# Shaping a nanobody against pantetheine-phosphate adenylyltransferase

A phenylalanine stands out at this site, presenting its aromatic ring from a loop, right beside a glutamate. Both belong to the target, pantetheine-phosphate adenylyltransferase from an unclassified Mesosutterella. All structures and outcomes here are computational predictions, untested by experiment.

Target sequence: MKPVRAVYPGTFDPFTLGHRDILERAAGLFSHVTVAVAESTLKKTLFSAQERAALAEGEIKGISNADVRIFRGLLRDFVLQEGYGAIVRGIRGVSDFSYEVQMAGVNRMLVPEAETLFLMTQPSFEFVTSSSVREIGSLGGSLEGFVSESVARAVRAKFGRGESSVCCEQR

Starting nanobody: EVQLVESGGGQVETGGSLRLSCQASGSTTDGISRAWFRQRPGKEREFVATISTLGGVPTYGSSVKGRFTISRDNAKSTVYLQMNSLKPEDTAVYYCYATKGEDFSWGQGTQVTVSS

Structure prediction before any mutation:
């Protein structure tokens, strides 16, 4: 049986405990896992691609068979150029499933050399998303349980909130 | 979009109980994940409890574990928070939070006041 290298692609704005959970699971199944940070996105991001990659890099320390890379352009091209045999996608709940199955079908047509695998997060991370992190952070709320403390500090800094005791405004 | 309505807040003495409700409505309520957060006076909003859509698995913040119970009624699109053995430090505005994919919503909050 050949070792399989996997890619875990995403925007990761920022990398969350849910993403870490998926990565740890993937690292237990594959010879190597690359967290592939998309440089280009149609969505406005809180962090630059380099910042998102640096945050992810800090969070994967201790996983000896993982690394972080930035890719530009189509995921297909990156997968083929680098020779990944698997594309890992995270599933948090039922609402993710139909979209991800459609995308896996498209990827099978475009990148037949790579198999898309779905990994489910722990139930406790079902509500943990990068969108939630950005929303809660914008309100000055606690990010405990969503991201590591190091990522939480970075998010607070982006919103101009250090160790301030200023109460968060409701939105 | 999903709209959340909290109810069941109020004033209660130390050691008492309250049951909060969070009803979801809108264009789609299937598959939404719900959580309770609270904001104590002068503090940041903090996680209280969640119940997963898959398997109905509850998770609690350490300060409420053993005292609070989260449950749901899918037919009514409602999540409940049973709060027992209430303490003055449980005084807060309690918010329902929902996610579906990358979308999220907050309720307007319901006040819980625990007197000594």
């Amino acid at each position: 049986m050949k070792p399989v290298r996997a890619v875990y692609p995403g925007t990761f704005d920022p990398f969350t405990l849910g993403h870490r959970d998926i990565l740890e699971r993937a690292a237990g199944l594959f010879s190597h896992v690359t967290v592939a940070v998309a440089e280009s996105t149609l969505k406005k991001t809180l962090f630059s691609a380099q910042e998102r990659a640096a945050l992810a890099e800090g969070e994967i320390k201790g996983i000896s068979n993982a690394d972080v890379r930035i890719f530009r352009g189509l995921l297909r091209d990156f997968v083929l150029q680098e020779g990944y045999g698997a594309i890992v996608r995270g599933i948090r709940g039922v609402s993710d499933f139909s979209y991800e199955v459609q995308m896996a079908g498209v990827n099978r047509m475009l990148v037949p050399e790579a198999e898309t695998l779905f990994l489910m997060t722990q139930p406790s991370f079902e509500f943990v998303t990068s969108s939630s992190v950005r929303e809660i952070g914008s309100l000055g709320g606690s990010l405990e349980g969503f991201v590591s403390e190091s990522v939480a500090r970075a998010v607070r800094a982006k919103f101009g909130r250090g160790e301030s005791s200023v109460c968060c405004e409701q939105r | 979009e999903v709209q959340l309505v909290e109810s069941g807040g109020g004033q209660v003495e130390t050691g008492g109980s309250l049951r909060l409700s969070c009803q979801a409505s809108g264009s789609t309520t299937d598959g939404i994940s719900r959580a309770w957060f609270r904001q104590r006076p002068g503090k940041e909003r903090e996680f209280v409890a969640t119940i997963s859509t898959l398997g109905g698995v509850p998770t609690y913040g350490s300060s409420v574990k053993g005292r609070f119970t989260i449950s749901r009624d899918n037919a009514k699109s409602t999540v409940y928070l049973q709060m027992n053995s209430l303490k003055p430090e449980d005084t807060a505005v309690y918010y329902c939070y929902a996610t579906k994919g990358e979308d999220f919503s907050w309720g307007q909050g319901t006040q819980v006041t625990v007197s000594s």

In the starting model, that ring, target Phe127, lies against the binder's Phe37, Phe47, Thr50 and Tyr97. Target Glu126 accepts hydrogen bonds from binder Ser33 and Thr53, in the binding loops CDR1 and CDR2, while CDR3 reaches target Arg92 and Ser95. Each candidate is compared with the parent sequence, the best design so far, and its mutations carry forward only if it ranks higher.

## 1. I51H

What happens when I51H puts a histidine in CDR2?

Prediction: The candidate ranks lower. Binder Ile51 only grazes target Glu126, yet the mutant cannot be placed reliably on the target. The contacts do not explain this; perhaps isoleucine supports the loop from within.

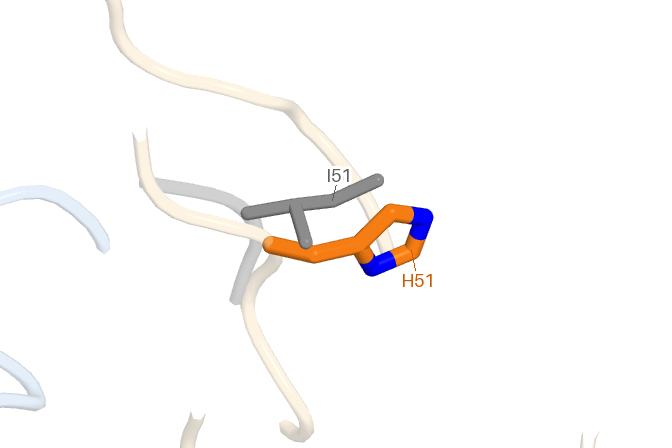
I51H is shown with the old side chain gray and the new one orange; target residues, blue in other close-ups, are too distant to draw. Dashes in these pictures mark polar contacts in a single prediction; the text counts only contacts that most of the models share.

## 2. S33Y, R34M, T99V and D103G

How do S33Y and R34M in CDR1 fare alongside T99V and D103G in CDR3?

Prediction: Together they bring a loss. Binder Ser33 hydrogen-bonds to target Glu126, whereas binder Thr99 makes only glancing contact and Arg34 and Asp103 make none that lasts. The candidate's docking is uncertain. Tyrosine may be too bulky for the serine's place, but no mutation can be singled out.

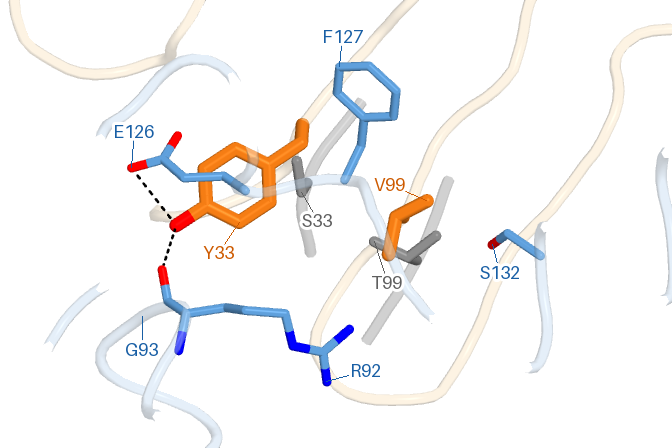
S33Y and T99V are shown with target Arg92, Glu126, Phe127 and Ser132.

## 3. S33D and L54P

What follows from S33D in CDR1 with L54P in CDR2?

Prediction: This pair ranks far lower, with no dependable arrangement of the complex. In the parent, binder Ser33 bonds to target Glu126, and binder Leu54 rests on target Gly93, Val94 and Met120. Aspartate could repel the glutamate, while proline could bend the loop and give up nonpolar contact.

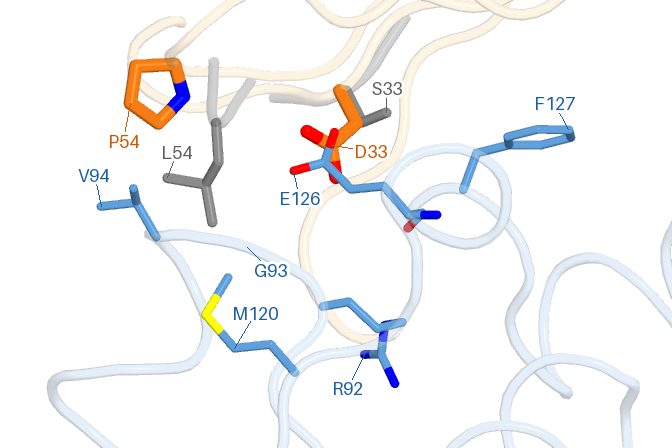
S33D and L54P are overlaid on the parent's pose near target Gly93, Val94, Met120 and Glu126.

## 4. T50I and S52N

How does CDR2 respond to T50I and S52N?

Prediction: The loss is large. Binder Thr50 sits against target Phe127 and binder Ser52 against target Pro123, but the mutant's placement is unresolved. Both replacements are bigger, so crowding at either position is plausible.

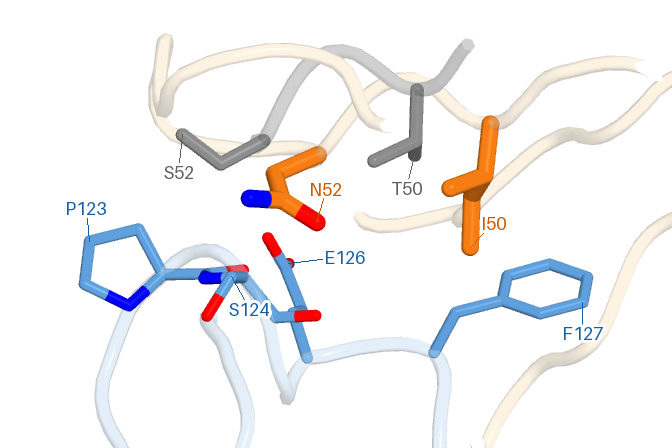
T50I and S52N appear beside target Pro123, Ser124, Glu126 and Phe127.

## 5. A35E

What does a negative charge in CDR1, from A35E, do?

Prediction: It drops the candidate far below the parent sequence. Binder Ala35 just brushes target Phe127, and with glutamate no convincing complex emerges. A likely reason is the cost of removing water from a charged group to bury it beside a nonpolar ring.

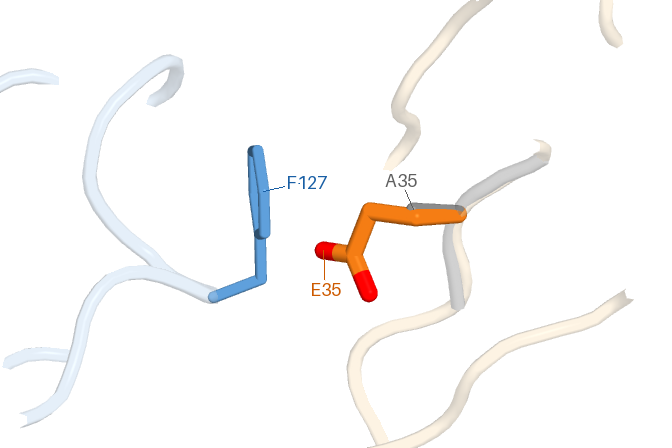
A35E is overlaid on the parent's pose next to target Phe127.

## 6. T99I and G101R

Where do T99I and G101R, both in CDR3, leave the design?

Prediction: It ranks higher and becomes the parent sequence. Binder Ile99 settles against target Phe127 and Thr129, where threonine made only faint contacts. Binder Arg101 keeps glycine's backbone hydrogen bond to target Ser95, lies along target Ser95, Asp96 and Tyr99, and forms a salt bridge with Asp96. Binder Trp106 also gains contacts with target Glu135 and Leu139.

There are costs. Binder position 101 loses its backbone bond to target Arg92 and brings a like charge near it, and binder Leu54 leaves target Met120. The added packing and salt bridge probably outweigh these, though the credit belongs to the pair.

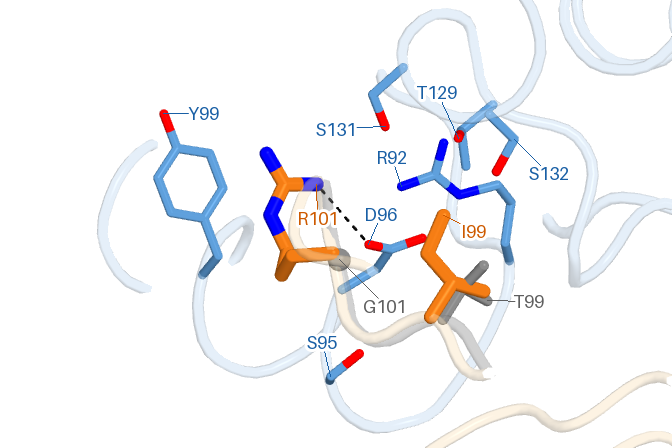
T99I and G101R are shown among target Arg92, Ser95, Asp96, Tyr99 and Thr129.

## 7. T53Q

What if T53Q lengthens a polar side chain in CDR2?

Prediction: The result is a loss. Binder Gln53 retains the backbone hydrogen bond and packing with target Glu126, but threonine's side-chain bond disappears, as does binder Leu54's contact with target Gly93. Glutamine's polar tip may reach too far to replace the hydroxyl.

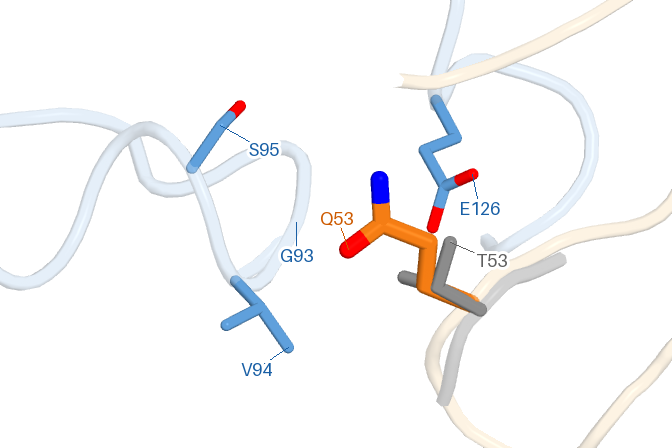
T53Q is shown with target Gly93, Val94, Ser95 and Glu126.

## 8. L54I and I99V

Do the conservative swaps L54I in CDR2 and I99V in CDR3 matter?

Prediction: They yield a gain, and both carry forward. Binder Ile54 keeps leucine's contacts with target Gly93 and Val94, recovers target Met120 and adds a backbone hydrogen bond to target Glu126. Binder Val99 gives up target Thr129 but stays on target Phe127, which binder Ala35 now meets more fully. A better fit of nonpolar shapes may be responsible, though neither swap is tested alone.

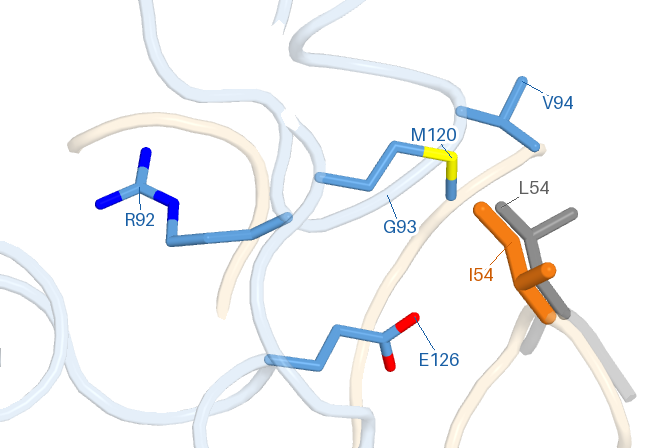
L54I appears with target Gly93, Val94, Met120 and Glu126.

## 9. G31T, T50V, S52F and E102A

What comes of changing every CDR at once, with G31T, T50V, S52F and E102A?

Prediction: The candidate ranks far lower, and its position on the target is uncertain. Alanine cannot reproduce binder Glu102's salt bridge with target Arg92 or its side-chain bond to target Ser131. Phenylalanine in place of binder Ser52 may crowd target Pro123. Binder Gly31 and Thr50 make only light contact in the parent, but any of these mutations could contribute.

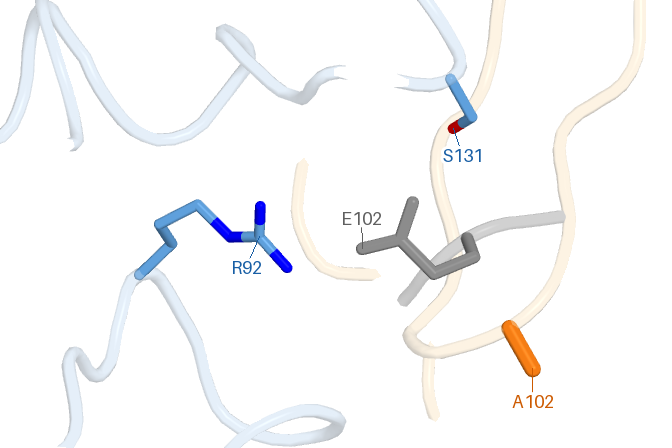
E102A is overlaid on the parent's pose beside target Arg92 and Ser131.

## 10. S33D and A35G

How does CDR1 take S33D together with A35G?

Prediction: A large loss follows, with no trustworthy docking. In the parent, binder Ser33 bonds to target Glu126, and both mutated positions touch target Phe127. Glycine removes the methyl group that meets the ring, and aspartate again sets an acid near an acid. Repulsion fits both S33D candidates, although neither isolates it.

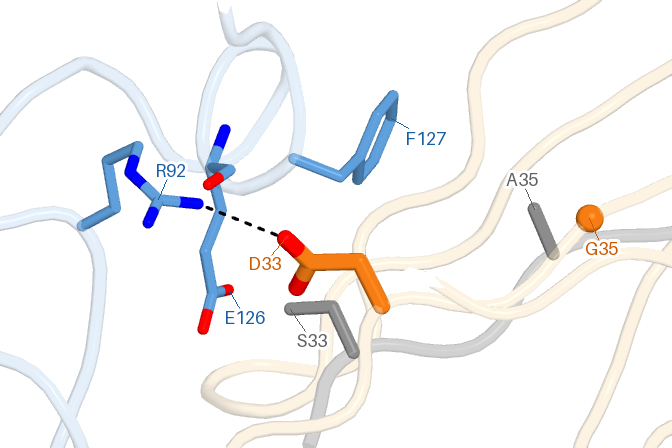
S33D and A35G are shown near target Arg92, Glu126 and Phe127.

## 11. K100W

What happens when K100W trades a CDR3 charge for a large aromatic group?

Prediction: The design ranks higher, so K100W joins the parent sequence. Binder Trp100 actually touches target Ser95 less than lysine did. Meanwhile, binder Arg101 gains a backbone bond to target Arg92, and binder Glu44 shifts contact from target Ser142 to Gly140. Tryptophan's own contacts do not explain the gain, which may come through the loop's shape.

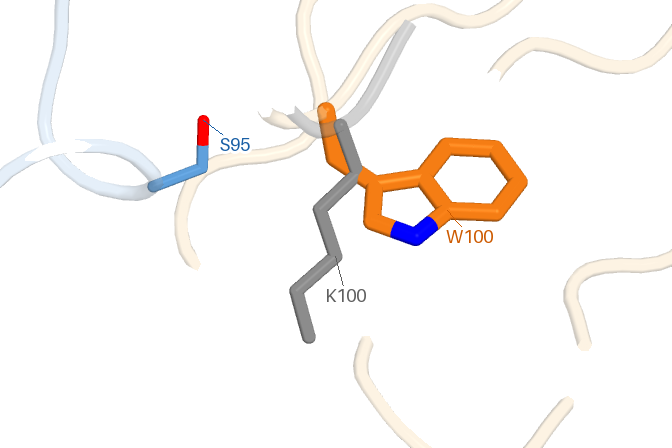
K100W is shown beside target Ser95.

## 12. V57I

Does one extra carbon in CDR2, from V57I, make a difference?

Prediction: The ranking is essentially unchanged, and the parent keeps valine. Either side chain leans on target Pro123, and the longer one finds no new partner.

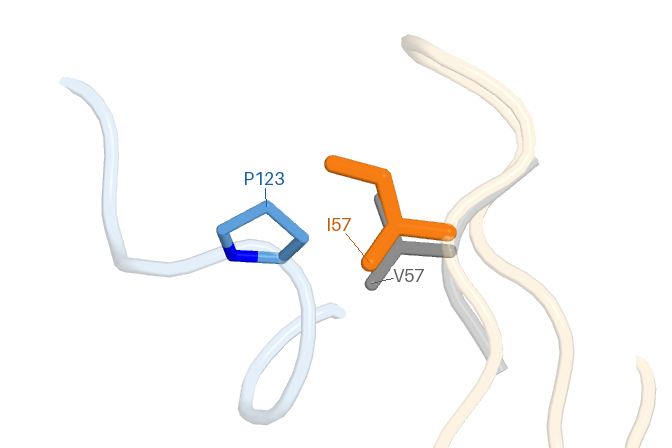
V57I is shown beside target Pro123.

## 13. S33T and T53S

What if S33T and T53S exchange the hydroxyl side chains of CDR1 and CDR2?

Prediction: The exchange ranks lower. Binder Thr33 reproduces serine's contacts with target Glu126 and Phe127. Binder Ser53 preserves the hydrogen bonding to Glu126 but loses threonine's packing against it, and binder Ala35 loses its packing with Phe127. This suggests a role for the methyl group at position 53, without proving one.

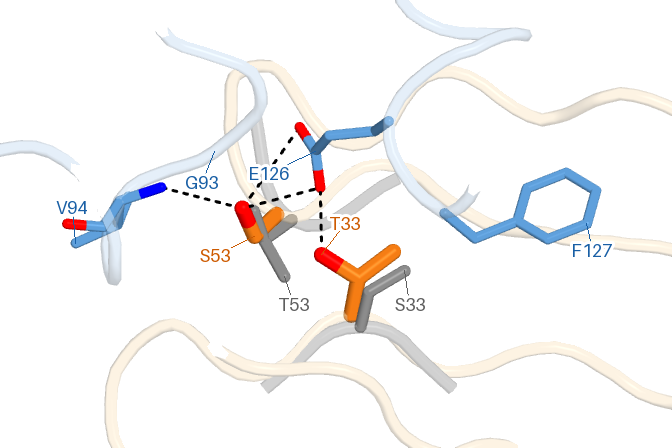
S33T and T53S appear with target Gly93, Val94, Glu126 and Phe127.

## 14. T53F

How does an aromatic ring fare in CDR2, with T53F?

Prediction: It brings a loss. Binder Phe53 reaches target Val94 and keeps the backbone bond to target Glu126, but forfeits threonine's side-chain bond and packing there. The new nonpolar contact apparently cannot make up the difference.

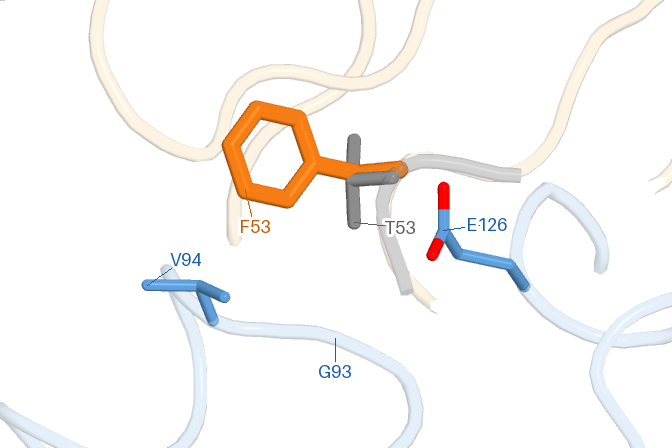
T53F is shown with target Gly93, Val94 and Glu126.

## 15. A35Y and S52F

What is the effect of A35Y in CDR1 combined with S52F in CDR2?

Prediction: This candidate falls far below the parent and cannot be docked with confidence. Binder Ala35 and Ser52 already touch target Phe127 and Pro123, respectively, so one or both positions probably lack room for a ring.

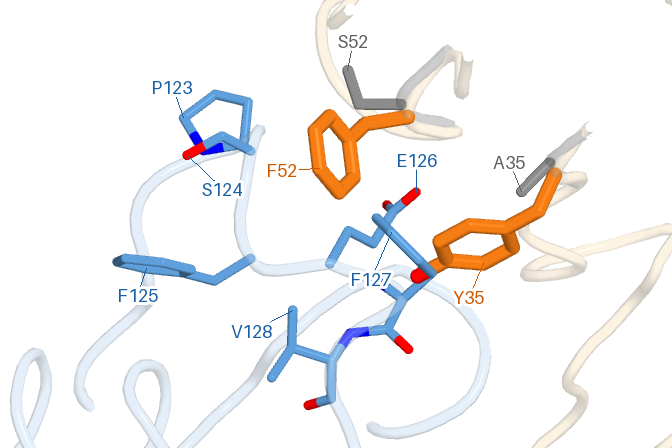
A35Y and S52F are overlaid on the parent's pose along target Pro123 through Val128.

## 16. T28N, S33T, A35V and V57I

Where do T28N, S33T and A35V in CDR1, plus V57I in CDR2, place the candidate?

Prediction: It ranks higher, and all four are kept. Binder Thr33 maintains the contacts with target Glu126 and Phe127, binder Val35 with Phe127, and binder Ile57 with target Pro123. Binder position 28 has no lasting contact before or after. The new interaction is a hydrogen bond from binder Thr53 to the backbone of target Val94. Valine may fill the space beside Phe127 better than alanine, and V57I alone was neutral, but the gain cannot be assigned to one mutation.

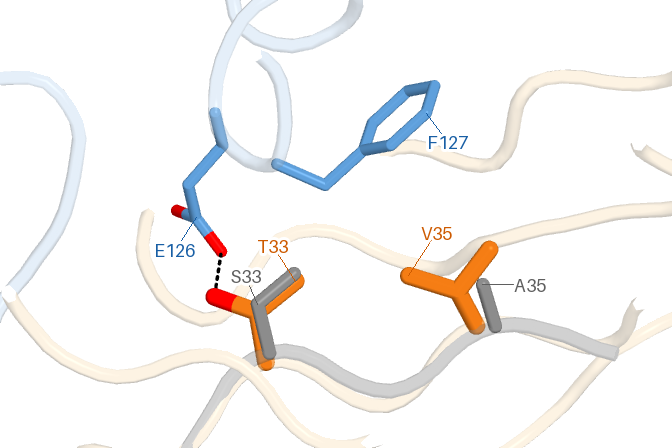
S33T and A35V are shown against target Glu126 and Phe127.

## The resulting design

Candidate 16 is the best overall, ranking far higher than the start, with a confidently predicted interface. It carries T28N, S33T, A35V, L54I, V57I, T99V, K100W and G101R.

Final sequence: EVQLVESGGGQVETGGSLRLSCQASGSNTDGITRVWFRQRPGKEREFVATISTIGGIPTYGSSVKGRFTISRDNAKSTVYLQMNSLKPEDTAVYYCYAVWREDFSWGQGTQVTVSS

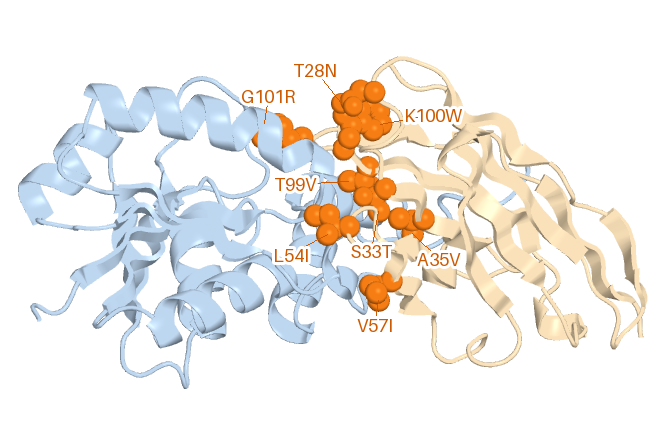
The whole final complex shows the target in pale blue, the binder in pale orange and the side chains that differ from the start as orange spheres.

## What this target wants

Around target Glu126, the predictions favor short hydroxyl side chains on the binder: serine or threonine at 33 and threonine at 53. Around target Phe127, they favor a compact nonpolar residue at binder position 35, alongside Phe47 and Thr50. Binder Ile54 covers target Gly93, Val94 and Met120, while a small Ser52 and valine or isoleucine at binder position 57 meet target Pro123.

In CDR3, the favored designs have valine or isoleucine at 99, tryptophan at 100, Arg101 along target Ser95 and Tyr99, and Glu102 by target Ser131. The binder's aromatic Phe37, Tyr97, Phe104 and Trp106 cover the target helix bearing Ser132, Glu135 and Ile136, and binder Arg45 pairs its backbone with target Ser142, though these positions are never varied.

The predictions disfavor glutamate at binder position 35, histidine at 51 and replacing Thr53. On the weaker evidence of combined mutations, they also argue against aspartate at 33, proline at 54, enlarging Ser52, and aromatic rings at 33 or 35.